The target is a STAS domain-containing protein from Adhaeribacter.

Target sequence: MQIFTRLQKNSYIVALNGKLDTENAVTVQDILLEALLLDTKEVMVDCEGLEDVSPSSLKSFVSTIRNLQQNRIGVVLIGVSQALNELFSVIGLNDFTRRLPSSVLISDDSLVDLYFCEL

Starting minibinder sequence: MDRYDRLDRLFGPNAVRFRLVSPDRVRVTTPAGEVFDVAVRPGESEEALVERIMAEFRRVASEKNRRAYARQVRIGAEYLARRLARRRAARQ

Every structure and every effect on binding described here is a computational prediction, not a measurement.

## Step 1: L80F

Binder L80, in helix 3, only grazes target L114. With phenylalanine in its place, predicted binding is essentially unchanged, and the starting design remains the running best. The ring rests against L114, but binder Q72 and I75 lose contact with target F116 and Q2, respectively, which may offset the added packing.

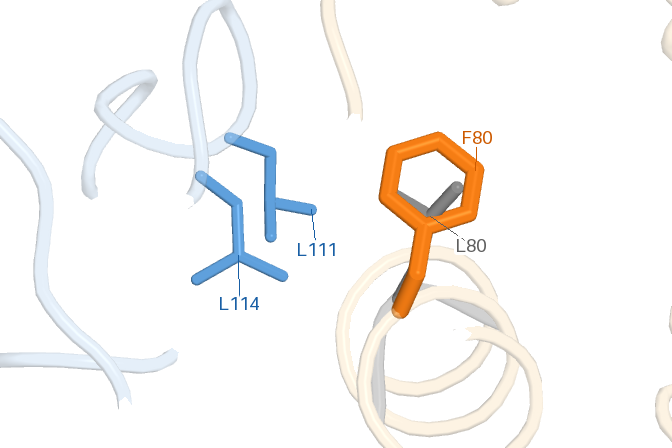
L80F, with the old side chain in gray, the new one in orange, and target L111 and L114 in blue. Throughout, dashed lines are the polar contacts of just the one model drawn; a bond that most other predictions lack is treated as absent in the text.

## Step 2: R3M

In helix 1, binder R3 lies against target L7 and L38 and hydrogen-bonds to the backbone of Q8 and L38. Substituting methionine brings a large predicted loss. M3 keeps the nonpolar contacts but forms none of the hydrogen bonds, and binder L7 loses target L38. The polar end of arginine therefore appears to matter.

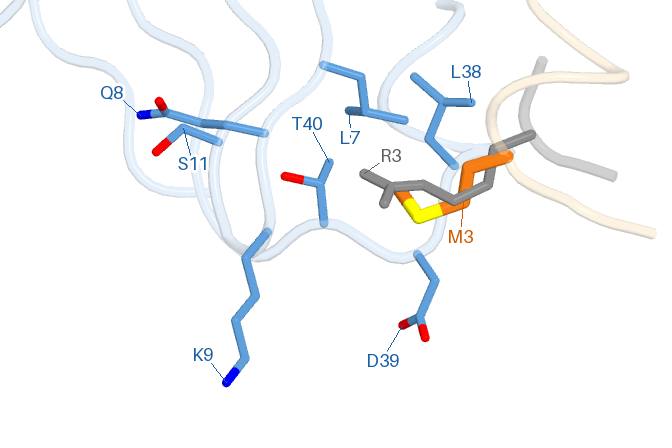
R3M beside target L7, Q8 and L38.

## Step 3: F18K

Lysine replaces binder F18, a strand 1 residue that meets target L114 through both packing and a backbone hydrogen bond. Predicted affinity decreases sharply. The binder can no longer be placed reliably, so no new contacts can be described. A charged, flexible side chain plausibly suits this nonpolar site poorly.

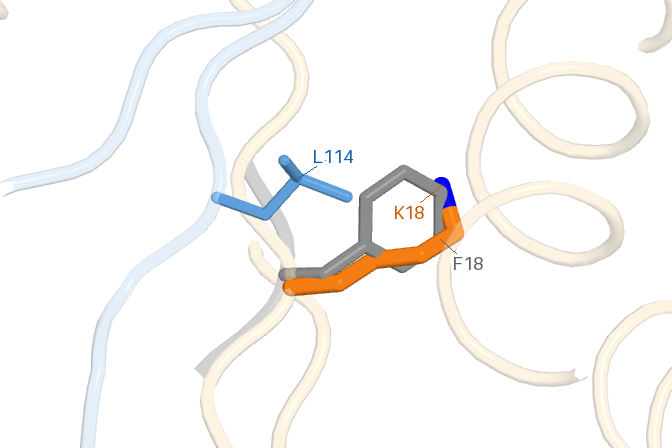
F18K with target L114.

## Step 4: R3K

This substitution puts lysine at binder R3, which touches target L7 and L38 and bonds to the Q8 and L38 backbone. The modelled interaction gets weaker. K3 retains the packing but trades those hydrogen bonds for bonding to the backbone of target D39. Positive charge alone seems insufficient, probably because an amine cannot span backbone carbonyls as the broad guanidinium group does.

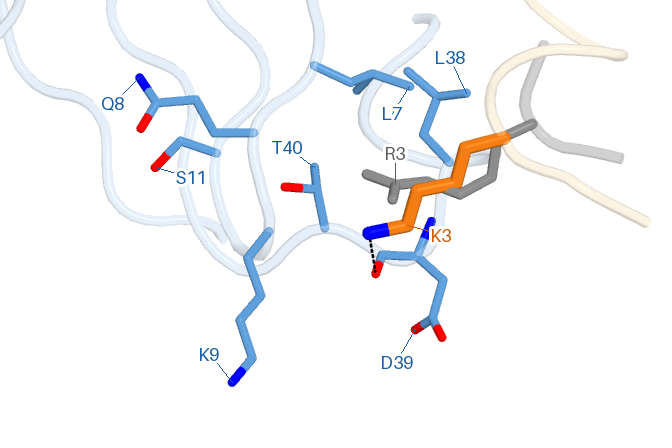
R3K among target L7, Q8, L38 and D39.

## Step 5: F11I

Binder F11, in helix 1, sits among target T5, I31, Y115 and C117. The isoleucine variant is expected to be a much weaker binder. I11 keeps the other partners but no longer reaches T5, and binder R3, R6 and L7 each lose an interaction with target L38. The ring likely both fills this patch and helps seat the helix.

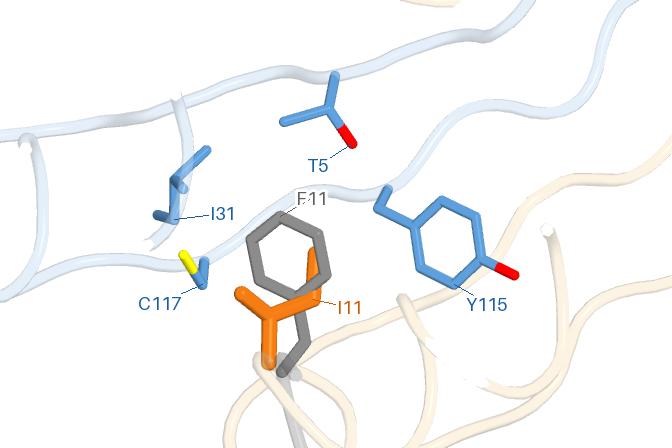
F11I surrounded by target T5, I31, Y115 and C117.

## Step 6: G76N

Binder G76, in helix 3, makes only marginal contact with target F4 and F116. With asparagine here, predicted binding is greatly reduced. N76 presses against F116 and some packing appears elsewhere, but the backbone hydrogen bond between binder V16 and target F116 disappears. The added side chain may disturb the pairing of the binder and target strands.

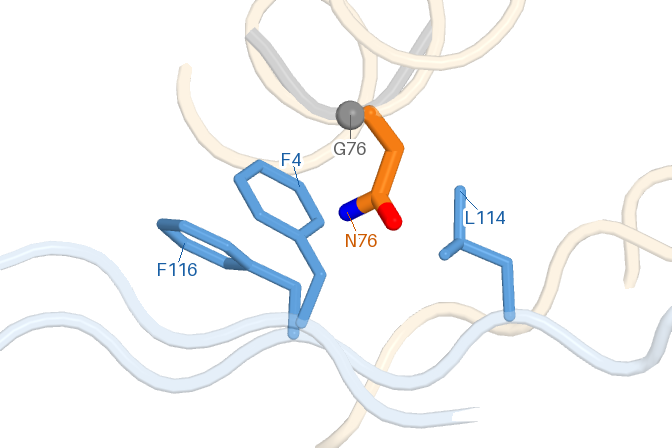
G76N facing target F4, L114 and F116.

## Step 7: L10Y

Tyrosine replaces binder L10, which rests on target I31 and E34 from helix 1. Predicted affinity increases, and L10Y joins the running best. Y10 has the same partners, and a ring with a polar tip may better suit this partly nonpolar, partly charged surface.

Neighbouring changes could also contribute. Binder R3 and R6 gain hydrogen bonds to the backbone of target K9 and L37, respectively, and binder A15 meets target Y115. Against this, binder R6 loses its salt bridge to target E34, and binder Y4 its interactions with target D113 and Y115.

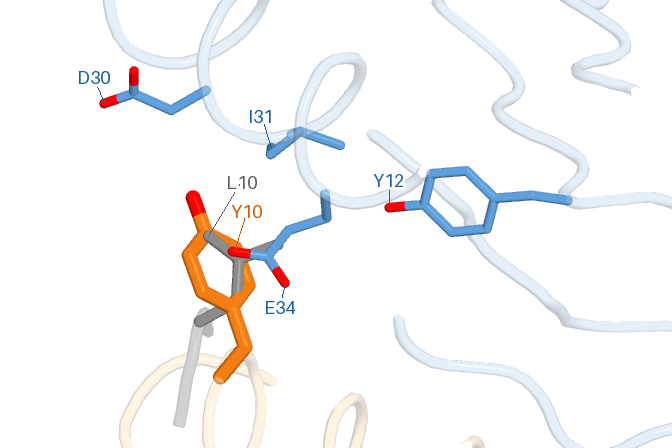
L10Y alongside target Y12, D30, I31 and E34.

## Step 8: G76R

On the L10Y background, arginine is placed at binder G76, at the edge of contact with target F4 and F116. The result is a large predicted loss. No dependable binding geometry emerges, but together with G76N this suggests that helix 3 passes too close to the target to accommodate side chains of this size.

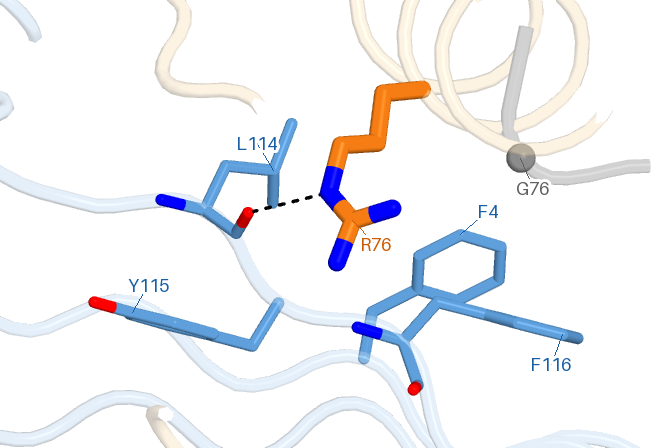
G76R with target F4, L114, Y115 and F116.

## Step 9: R87N

In the running best, binder R87 leans on target L111 from the far end of helix 3. Changing it to asparagine reduces predicted binding. N87 touches and hydrogen-bonds to target D108 instead, while binder I75 loses target Q2 and binder R86 loses target I106. The new polar contact apparently does not repay the lost packing.

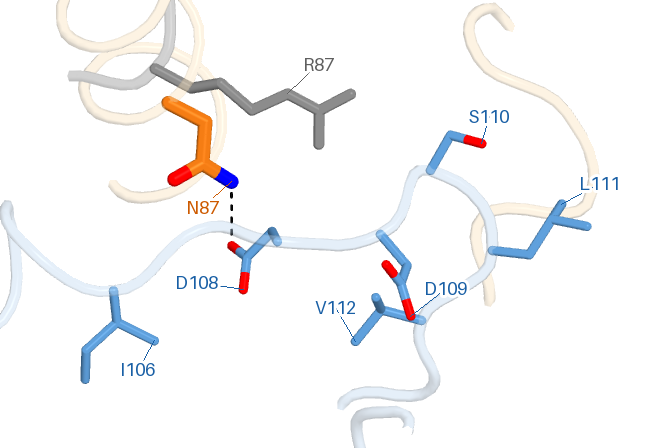
R87N near target I106, D108 and L111.

## Step 10: R3L

Binder R3, still against target L7 and L38, now bonds to the backbone of Q8, K9 and L38. When leucine takes its place, the modelled interaction gets much weaker. L3 contacts target Y12 and E34 instead, and binder Y4 and R6 also change partners. Leucine has no side-chain hydrogen-bond donor, and without that tether helix 1 seems to shift.

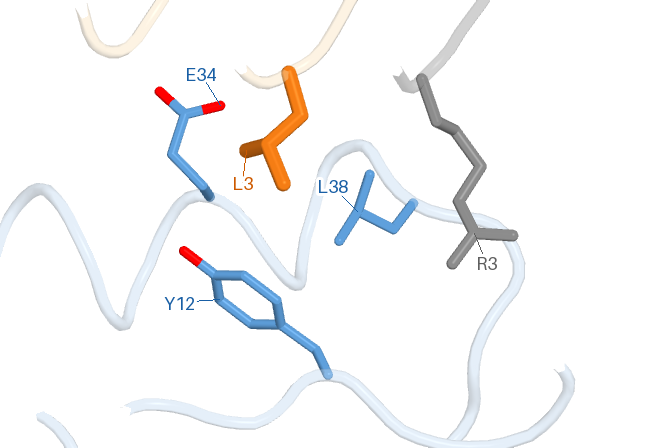
R3L with target Y12, E34 and L38, the old binder superimposed on the new pose.

## Step 11: R83F

Binder R83, in helix 3, lies close to another arginine, target R6. Substituting phenylalanine yields a predicted gain, making L10Y/R83F the running best. F83 lies against target R6 and V112, so the likely benefit is that packing replaces charge repulsion. Binder R86 also moves from target I106 to S103 and V104, while binder Q72 loses a hydrogen bond to the target F116 backbone.

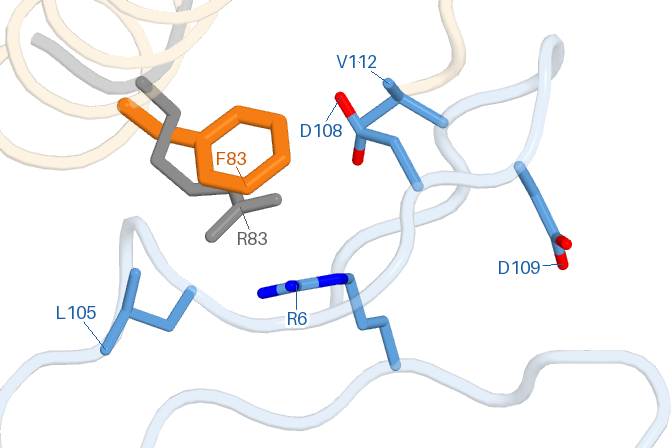
R83F beside target R6, L105 and V112.

## Step 12: R91Y

Near the binder's C-terminus, R91 only brushes target D108 and D109. Tyrosine leaves predicted affinity about the same and is not carried forward. Y91 makes just a glancing contact with D108, which suggests that this end of helix 3 contributes little.

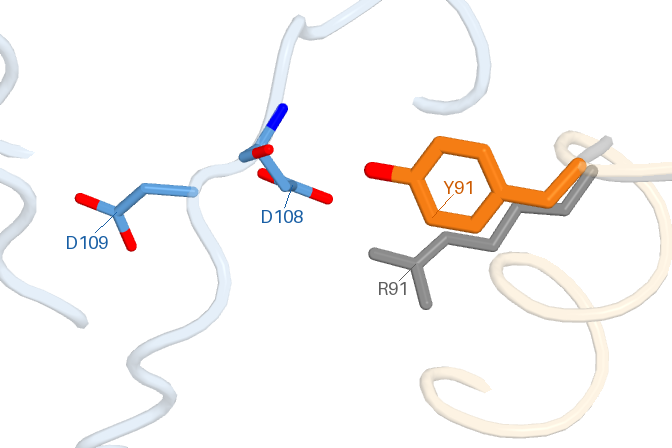
R91Y near target D108 and D109.

## Step 13: L7I

Binder L7, in helix 1, nestles among target L7, Y12, L38 and Y115 and is exchanged for its isomer, isoleucine. Predicted binding is strongly reduced. I7 retains only faint contact with Y115, and the distant binder R87 loses a hydrogen bond to the target S110 backbone. Since size and hydrophobicity are similar, shape is the probable cause: a side chain branched at the β-carbon fills this site differently.

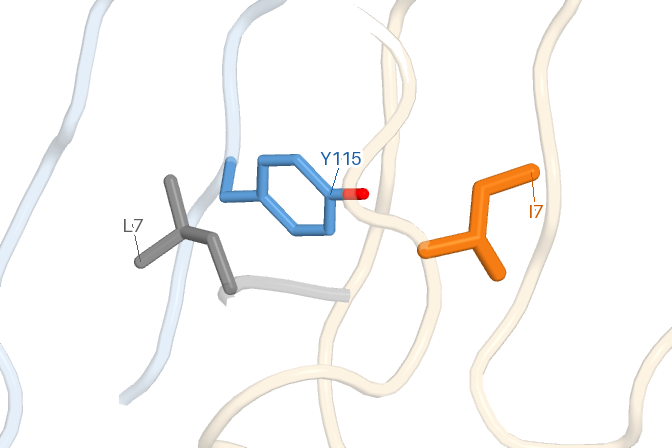
L7I with target Y115, the old binder superimposed on the new pose.

## Step 14: R19Y

In strand 1, binder R19 lies against target D113. The tyrosine variant is expected to be a far weaker binder. Y19 contacts target V112 instead, and binder R87 again loses its bond to target S110. Removing a positive charge beside D113 may be costly, although R19 forms no salt bridge there and the contacts do not fully explain so large an effect.

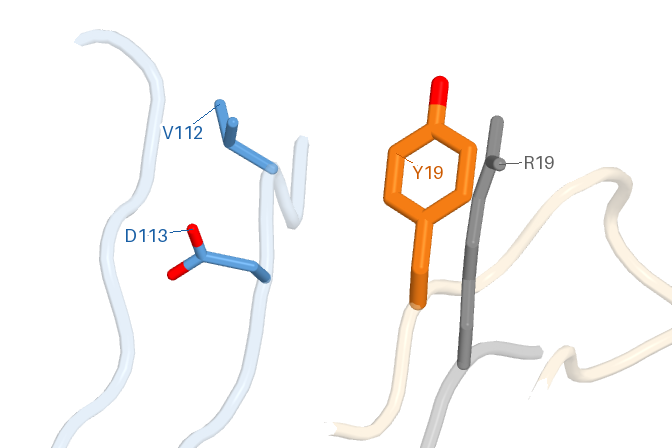
R19Y next to target V112 and D113.

## Step 15: L20Q

Glutamine replaces binder L20, a strand 1 residue that touches target V112 and pairs with its backbone. The modelled interaction gets stronger, and the running best becomes L10Y/L20Q/R83F. Q20 preserves those interactions, adds a side-chain hydrogen bond to the V112 backbone and reaches target L111, as binder P23 now does too. Glutamine probably suits this loop because its methylenes can pack while its amide satisfies an exposed backbone group.

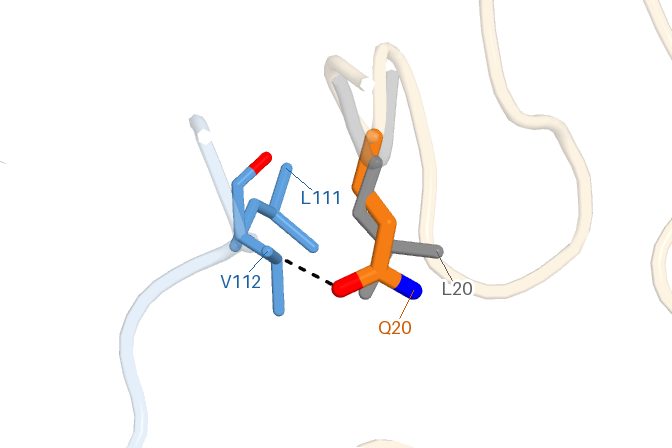
L20Q against target L111 and V112.

## Step 16: F18L

Binder F18, which covers target L114 and pairs with its backbone, is changed to leucine. Predicted affinity decreases steeply. L18 keeps the backbone hydrogen bond but loses the packing. Helix 1 contacts also rearrange, with binder R3 no longer bonding to target K9 and L38. Taken with F18K, this suggests that the site needs the reach of the ring as well as its nonpolar character.

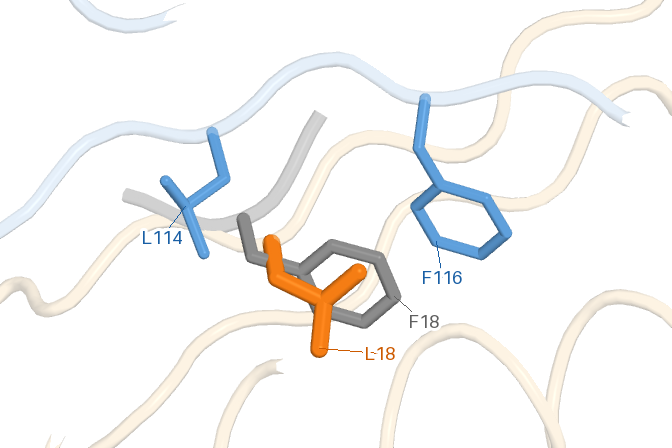
F18L beside target L114 and F116.

## Step 17: Y4V

Binder Y4, in helix 1, contacts target L7. With valine here, predicted binding is effectively unchanged, and the running best keeps its tyrosine. V4 merely skims target L7, D113 and Y115, so the ring's packing seems dispensable.

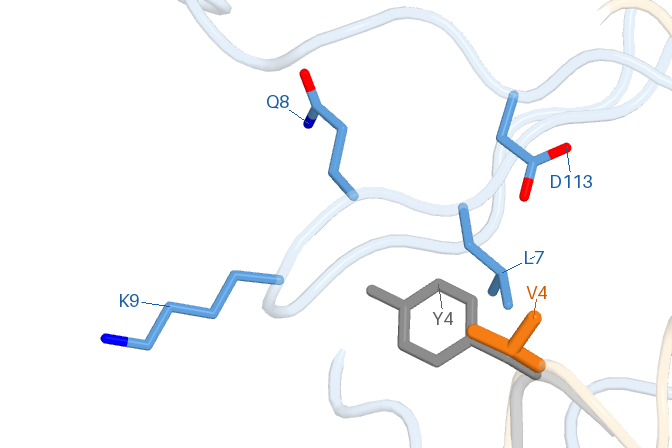
Y4V near target L7, Q8, K9 and D113.

## The final design and what the predictions favor

The best design overall is L10Y/L20Q/R83F, which is expected to be a much stronger binder than the starting design.

Final sequence: MDRYDRLDRYFGPNAVRFRQVSPDRVRVTTPAGEVFDVAVRPGESEEALVERIMAEFRRVASEKNRRAYARQVRIGAEYLARFLARRRAARQ

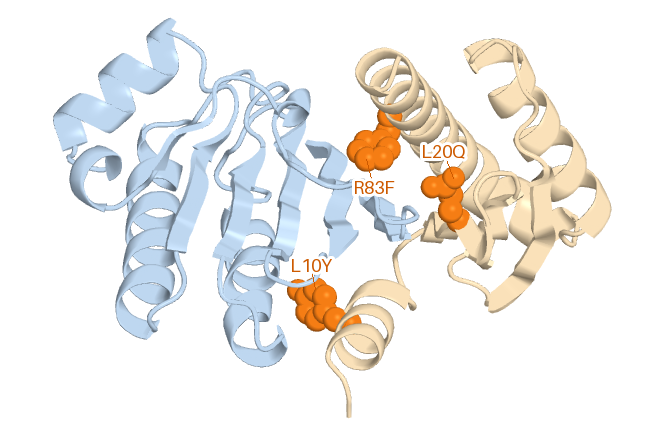
The final complex, with the target in pale blue, the binder in pale orange and the L10Y/L20Q/R83F side chains as orange spheres.

In binder helix 1, the predictions favor arginine at position 3 to hydrogen-bond to the target backbone at Q8, K9 and L38. Lysine is a poorer substitute, and methionine and leucine are far poorer. They favor leucine at 7 and phenylalanine at 11 for the largely nonpolar surface around target Y12, I31, L38 and Y115, with isoleucine causing a large predicted loss at either position. At 10, tyrosine is preferred to leucine beside target I31 and E34.

Binder strand 1 pairs with the target backbone at V112, L114 and F116, and its side chains matter as well. The predictions favor phenylalanine at 18 over target L114, arginine at 19 beside target D113, and glutamine at 20, where it can both pack and hydrogen-bond.

In binder helix 3, they favor glycine at 76, phenylalanine at 83 and arginine at 87, whereas the substitutions tried at 80 and 91, like that at 4 in helix 1, make little difference. The changes to avoid, on these predictions, are adding bulk at binder position 76, placing a positive charge at 83 opposite target R6, removing the hydrogen-bonding group at 3, and shrinking or reshaping the nonpolar side chains at 7, 11 and 18.